# Side-chain swaps in a nanobody against a DUF2750 domain-containing protein

The target was a DUF2750 domain-containing protein from Alteromonadales.

Target sequence: MSELTEKQIAAIDSMSDQVRFDHLLKNIKQQQSVWTLANDSGCLLIDTGEEQCLLLFSHEQLAAYWGAQEHQEFQPLEIQLSVFTEKWLPGMANDGFYLACQPNLQGEAFVESPTEFAASFI

Starting nanobody, numbered sequentially rather than by an antibody scheme: EVQLVESGGGLVQPGGSLTLSCAASGFTFDSYVMAWYRQAPGKKRELVAGVDSDGSTDYMDSVKGRFTISRDNAKNSVYLQMNSLRAEDTAVYYCAASFELGRGPRYWGQGTLVTVSS

The predicted pose of the binder on its target:
């Protein structure tokens, strides 16, 4: 797994929501894993008023950098892509959870349903 | 409203047995791996046993052969049969639900105390 430079992190952060989403998909397909934020009590979920969203990141450093802003009690958690698609996405779909894909530091993200996200890997 | 409610804890002599129960409500039980964790005073909470929706089980080494986890999807319940109890099994036992065993639990119960003492 390649490490991101500071310049690469800043470039990703400056992308539009759609471009960051496309970047997420490309990287997780290549590396066969995805990152979220979690602690001993569970995964961080962000409530948007109508949806609870799991945060997704392409790289550990992006998750760590995002979490350090206001969620210091959470740490990056790597999920193997096969486990994510086989267990997480179906369970999340059943309980109405959504995905906030590659959020920028302002908290903006492309929000996707688990069912539509899963379709990217068929 | 999500709830996981444990019961069945108590005081038992070494070598004795207990059955813990966890009743779940408010979520799609069949989608989750159900697990029992325990926390002894002054120690970190540790995974004891888990059971996936397909019935697959996993156990920590120190309880293999003594504890049996099971689930009843029709009753939204998970159980821990604990046999040959030892003093080191004394802990608060927690029911938990997650999509992946031992990784980022989503829901937790309040716990039930098991004390193994002469």

All structures and effects on binding were computed, and none was measured in an experiment.

Step 1. F99L replaced Phe99 in the binder's CDR3 loop, which lay against the target's helical residues Trp88, Gly91 and Met92. The binder bearing this swap was predicted to engage the target far less tightly than the starting sequence, which remained the working design. No reliable binding pose emerged. Leucine is also hydrophobic, so the size or flatness of the ring probably mattered.

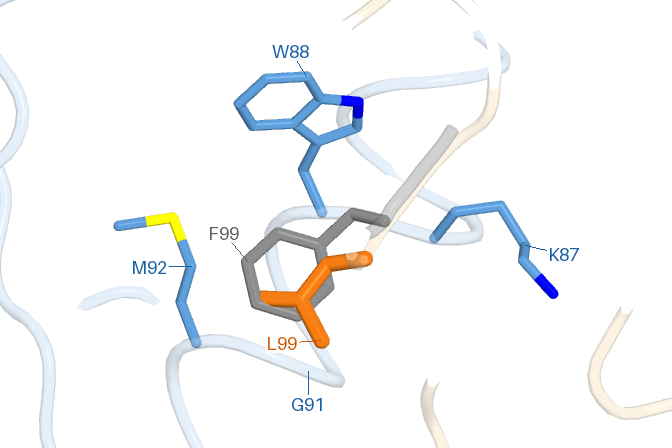
F99L overlaid on the earlier pose, with the old side chain gray, the new one orange, and target Lys87, Trp88, Gly91 and Met92 blue. Throughout, dashed lines are the polar contacts of just the one model drawn; the description keeps to bonds found in a majority of the models.

Step 2. F99S changed the same phenylalanine, and P105S replaced a CDR3 proline that grazed the target loop from Asp40 to Cys43. This variant was modelled as binding much more weakly than the working design and was dropped. Its placement was uncertain. Losing the ring could explain the result, although the effect of the proline was not isolated.

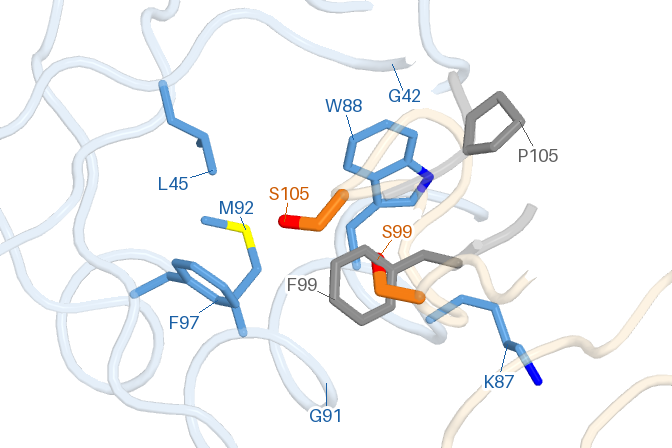
F99S and P105S overlaid on the earlier pose, near target Gly42, Trp88, Gly91 and Met92.

Step 3. D52L replaced CDR2 Asp52, which formed a salt bridge with target Lys87, and R103L replaced CDR3 Arg103, which hydrogen-bonded to the backbone of target Glu78. The pair was expected to weaken binding greatly and was not kept. The model gave no dependable complex. Leucine's side chain can make neither polar interaction, so either swap may have contributed.

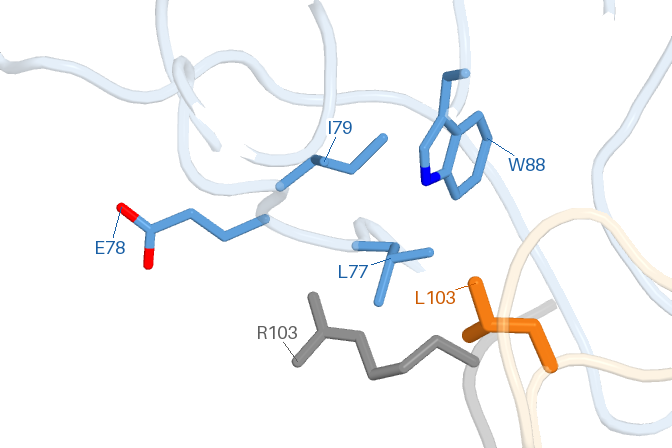
R103L beside target Leu77, Glu78, Ile79 and Trp88.

Step 4. F99V put valine in place of the ring that contacted target Trp88, Gly91 and Met92. The resulting binder was predicted to hold the target far less tightly than the working design, which was retained. Its contacts could not be assigned, but a short, branched side chain probably could not cover the same helical surface.

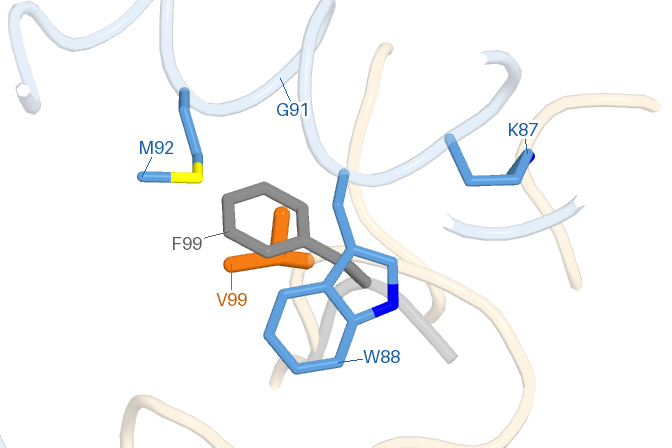
F99V overlaid on the earlier pose, near target Lys87, Trp88, Gly91 and Met92.

Step 5. E100Y replaced CDR3 Glu100, which rested on target Val83 and Trp88 and hydrogen-bonded to the latter, while R103M replaced the arginine bonded to target Glu78. The variant had much weaker computed binding than the working design and was set aside. It found no convincing pose. Both swaps exchanged charged hydrogen-bonding groups for more hydrophobic ones, and either might have been responsible.

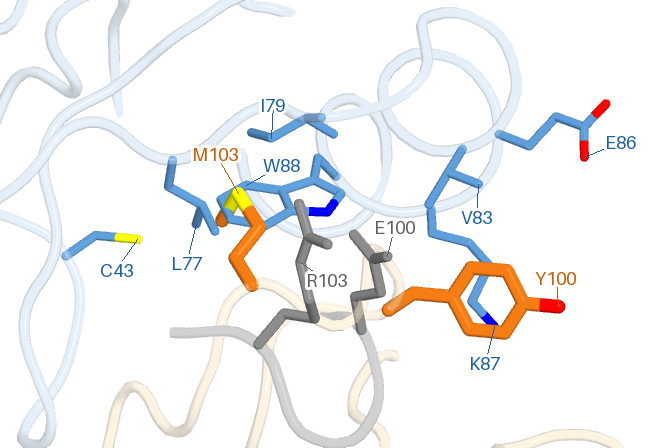
E100Y and R103M overlaid on the earlier pose, near target Leu77, Val83, Lys87 and Trp88.

Step 6. R103L alone replaced the arginine that reached the backbone of target Glu78. The swap was expected to weaken binding sharply, and the working design stood. The binder could not be placed with confidence. Leucine here was therefore costly even without D52L, perhaps because it kept considerable bulk while offering no side-chain hydrogen bond.

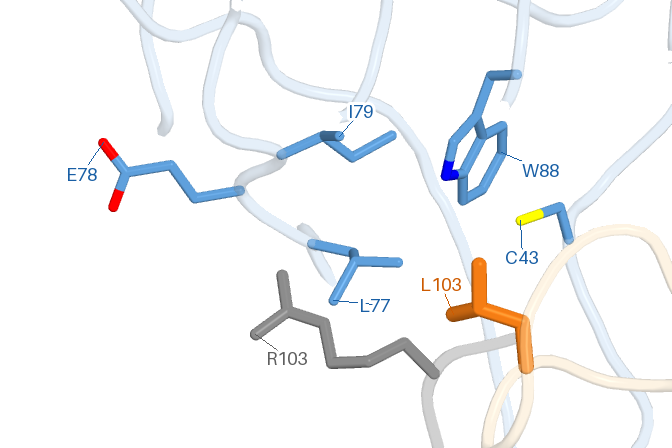
R103L near target Cys43, Leu77, Glu78 and Trp88.

Step 7. E100K reversed the charge of the glutamate lying against target Val83 and Trp88. The binder carrying lysine was predicted to engage far less tightly than the working design and was discarded. No trustworthy pose was obtained. Lysine's charged group cannot accept a hydrogen bond from tryptophan, and it may also have been repelled by target Lys87.

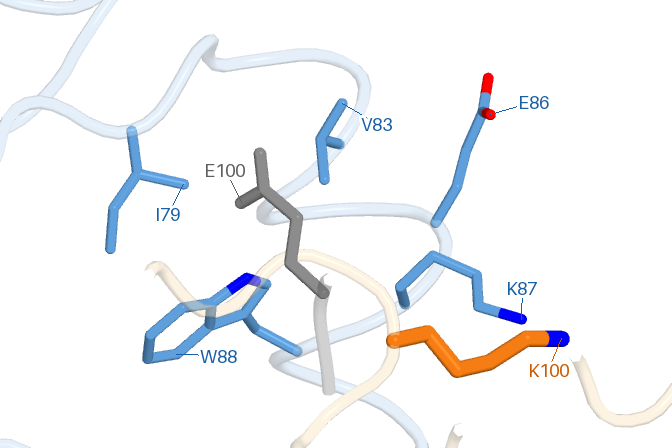
E100K overlaid on the earlier pose, near target Val83, Glu86, Lys87 and Trp88.

Step 8. T28K replaced CDR1 Thr28, which touched target Asn94 and hydrogen-bonded to Asp95, and R106S replaced CDR3 Arg106, which lay on target Leu45 and Phe97. This variant was modelled as binding less tightly than the working design and was not adopted. Its orientation was unresolved. The cost may have come from losing threonine's hydroxyl, the packing at position 106, or both.

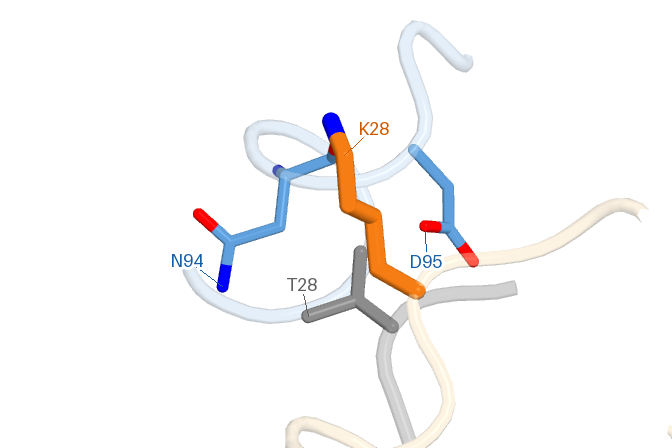
T28K beside target Asn94 and Asp95.

Step 9. R106F put phenylalanine in place of the arginine lying on target Leu45 and Phe97. The swap was expected to improve binding greatly, and the variant became the working design. Phe106 kept both partners and also reached target Cys43 and Trp88. This largely nonpolar patch probably suited a hydrophobic side chain better than a charged one, which is costly to shield from water.

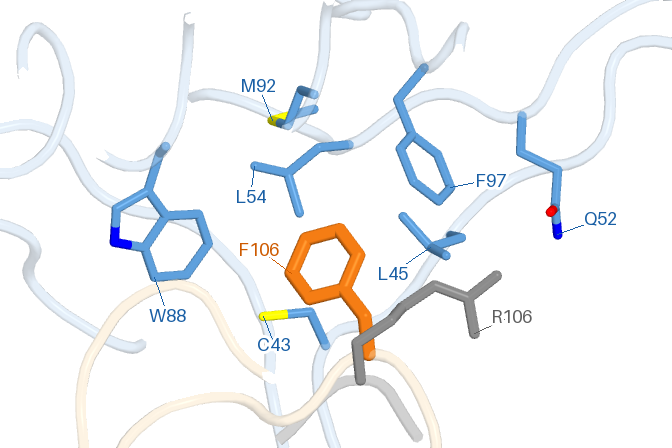
R106F among target Cys43, Leu45, Trp88 and Phe97.

Step 10. R103G removed the side chain of Arg103, which now leaned on target Leu77 as well as bonding to the Glu78 backbone. The binder bearing glycine was predicted to engage less tightly than the working design and was dropped. Gly103 made no lasting contact, although the binder's framework Arg45 came to touch target Asp40. Lost contacts and a more flexible loop were both plausible causes.

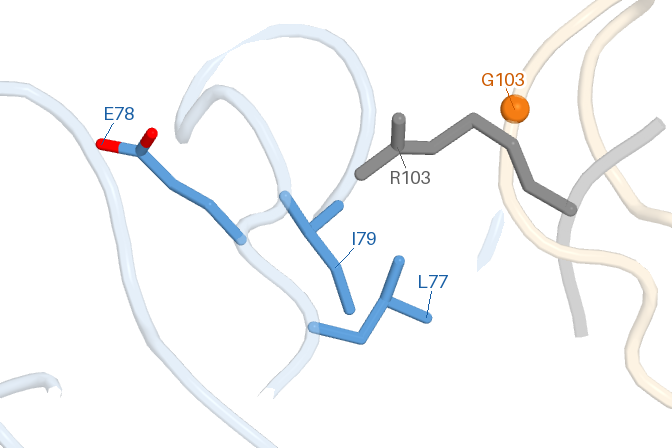
R103G beside target Leu77, Glu78 and Ile79.

Step 11. F106L replaced the ring that contacted target Cys43, Leu45, Trp88 and Phe97. The variant was computed to bind about as tightly as the working design, which kept Phe106. Leu106 only brushed target Cys43 and Leu45, so the contacts did not explain the tie. The result suggested that the gain in step 9 owed more to exchanging a charged side chain for a hydrophobic one than to the ring itself.

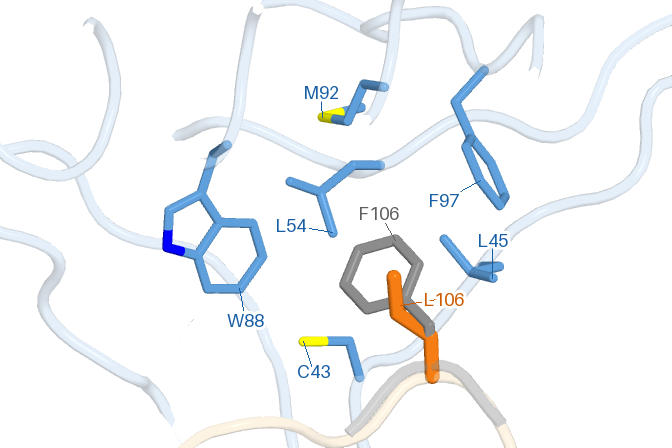
F106L among target Cys43, Leu45, Trp88 and Phe97.

Step 12. F27A shortened CDR1 Phe27, which lightly touched target Asp95, and R103Y replaced the arginine contacting target Leu77 and Glu78. Together they were expected to weaken binding severely and were not carried forward. The complex was poorly defined. A rigid tyrosine ring may have fitted badly at position 103, or alanine may have left CDR1 unsupported.

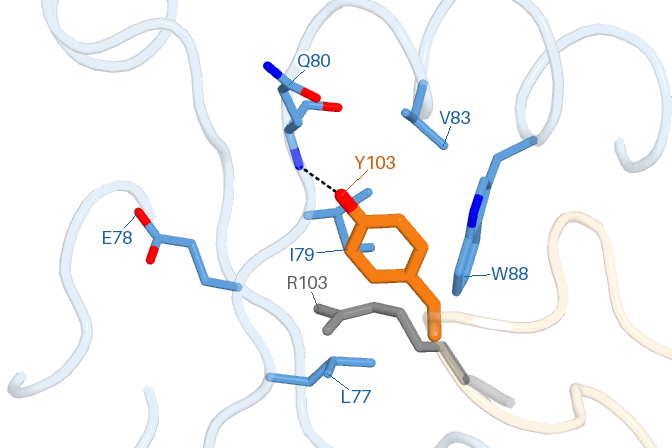
R103Y near target Leu77, Glu78, Val83 and Trp88.

Step 13. R103S replaced the arginine contacting target Leu77 and Glu78, and Y107V replaced CDR3 Tyr107, which rested on target Phe97. The binder bearing both was predicted to engage more tightly than the working design and took its place. Ser103 sat against target Trp88 and hydrogen-bonded to it, while Val107 only skimmed target Ser41 and Gly42. Elsewhere, binder Val2 met target Phe97, and binder Phe99 and Glu100 gained contact with target Lys87. Binder Thr28 and Tyr32 lost their packing against target Asn94 and Asp95, respectively, and binder Asp52 lost its salt bridge. The smaller side chains may have let the binder settle differently around the helix, but neither swap could be credited alone.

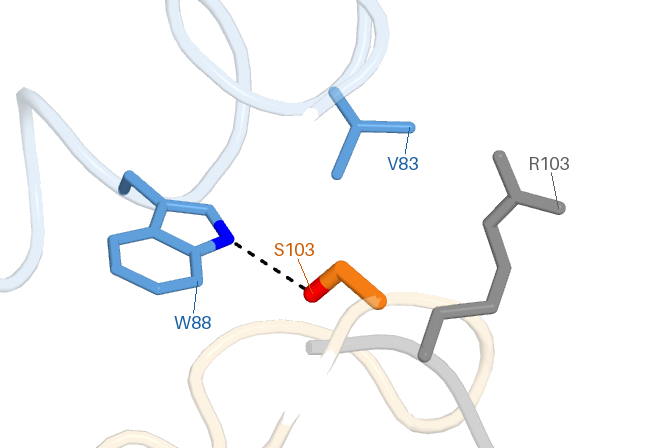
R103S beside target Val83 and Trp88, with the old binder overlaid on the new pose.

Step 14. F99L replaced the ring now lying on target Lys87, Trp88, Gly91 and Met92, and S103K replaced the serine bonded to Trp88. This variant was modelled as binding far less tightly than the working design and was rejected. No pose was well supported. Given step 1, F99L may have been enough to cause the loss, leaving lysine's effect unknown.

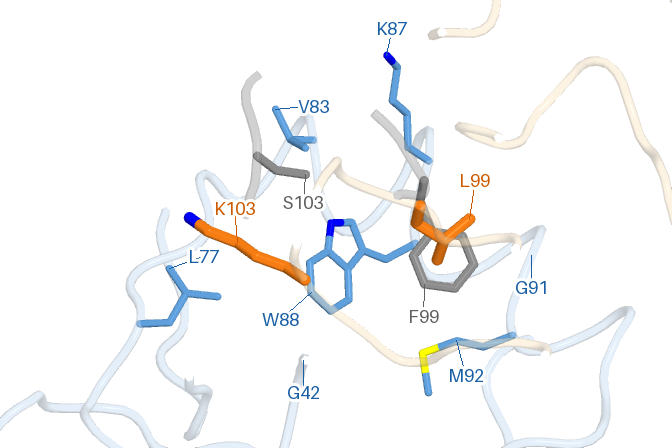
F99L and S103K near target Val83, Lys87, Trp88, Gly91 and Met92.

Step 15. Y32T replaced CDR1 Tyr32, which hydrogen-bonded to target Asp95. The swap was expected to weaken binding greatly, so the working design kept tyrosine. The new contacts could not be established. Threonine also carries a hydroxyl, but probably on too short a side chain to reach the aspartate.

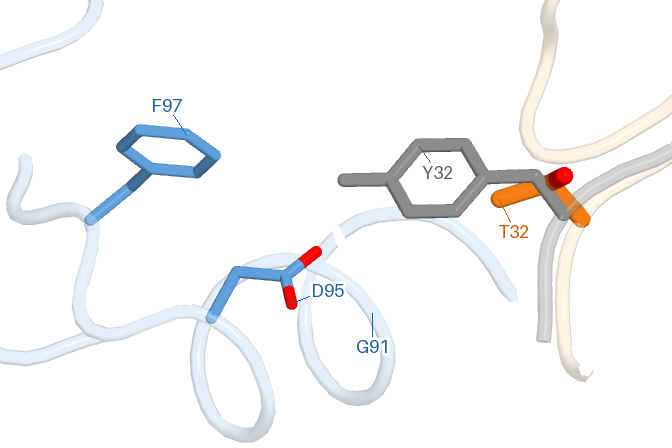
Y32T near target Gly91, Asp95 and Phe97.

Step 16. F99L and F106L replaced two rings, the first on target Lys87, Trp88, Gly91 and Met92, and the second on target Cys43, Leu45 and Phe97. The binder with both leucines was predicted to engage far less tightly than the working design and was not kept. Leu99 retained only Trp88 and Gly91. Leu106 lost Leu45 but kept the other contacts, including an existing backbone-to-backbone hydrogen bond with Cys43. Steps 1 and 11 pointed to reduced packing at position 99 as the likelier cause.

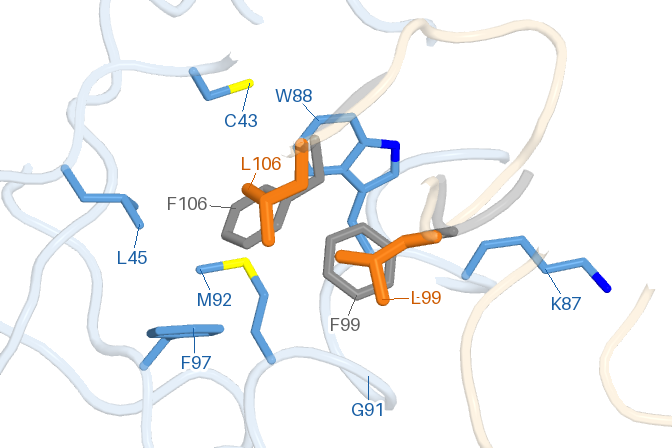
F99L and F106L among target Cys43, Leu45, Lys87, Trp88, Gly91, Met92 and Phe97.

Step 17. F27S replaced the CDR1 phenylalanine that made only glancing contact with target Asp95. The variant had weaker computed binding than the working design and was set aside. Ser27 touched Asp95 just as lightly, and binder Phe106 gained contact with target Trp88, so the contacts did not account for the decline. Phe27 may instead have helped to shape the loop bearing Thr28 and Tyr32.

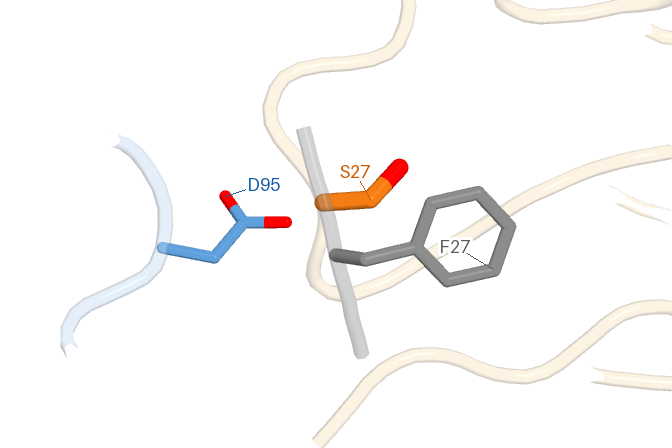
F27S beside target Asp95.

Step 18. P105A replaced the proline that grazed target Cys43, and F106R restored arginine where the ring contacted target Cys43, Leu45 and Phe97. The pair was expected to weaken binding sharply, and the working design was unchanged. The binder had no reliable placement. Returning a charge to the nonpolar patch was the likely cause, consistent with step 9, although losing proline's rigidity may have added to it.

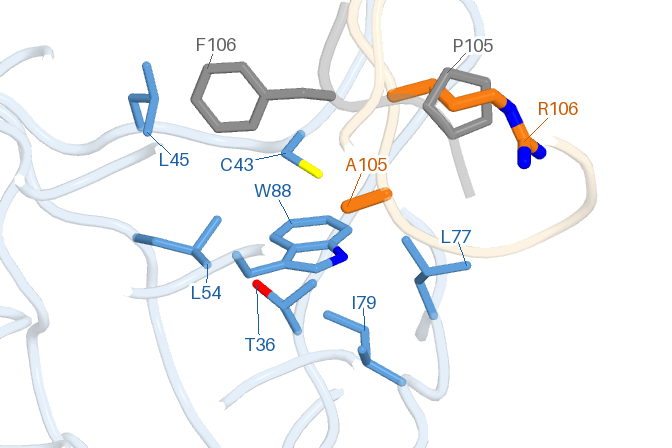
P105A and F106R overlaid on the earlier pose, near target Cys43, Leu45, Leu54 and Trp88.

The best design overall came from step 13 and differed from the start by R103S, R106F and Y107V. It was predicted to bind far more tightly than the start, and its interface was modelled with confidence.

Final sequence: EVQLVESGGGLVQPGGSLTLSCAASGFTFDSYVMAWYRQAPGKKRELVAGVDSDGSTDYMDSVKGRFTISRDNAKNSVYLQMNSLRAEDTAVYYCAASFELGSGPFVWGQGTLVTVSS

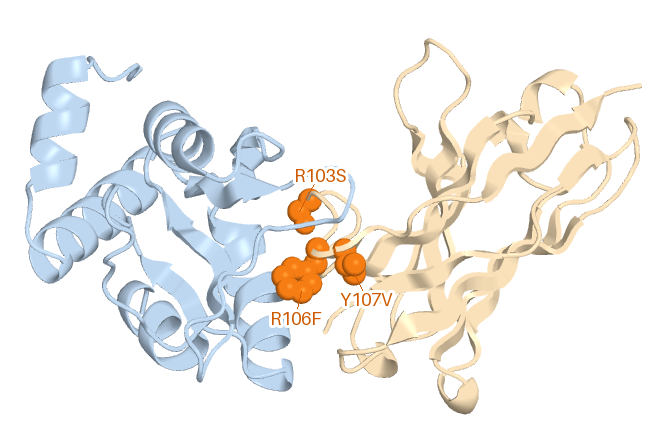
The whole final complex, with the target pale blue, the binder pale orange and the side chains that differ from the start as orange spheres.

The predictions favored a binder whose CDR3 covered two neighboring target surfaces. Against the helical residues Lys87, Trp88, Gly91 and Met92, position 99 did best with phenylalanine. Against target Cys43, Leu45 and Phe97, position 106 called for a hydrophobic side chain, with leucine about matching phenylalanine as a single swap. Glutamate was preferred at position 100, beside target Val83 and Lys87. Position 103 fared best with a hydrogen-bonding side chain, either arginine reaching target Glu78 or, better when paired with Val107, serine reaching target Trp88.

Around this center, the favored design held target Asp95 through hydrogen bonds from Thr28 and Tyr32, and kept Phe27 despite its slight contact. Framework Val2 lay on target Phe97, while the backbones of Phe106 and Trp108 bonded to target Cys43 and Ser41, respectively. The salt bridge from binder Asp52 appeared dispensable in this arrangement. The predictions argued against smaller side chains at binder positions 27, 32 and 99, lysine at 100, leucine or glycine at 103, and arginine at 106.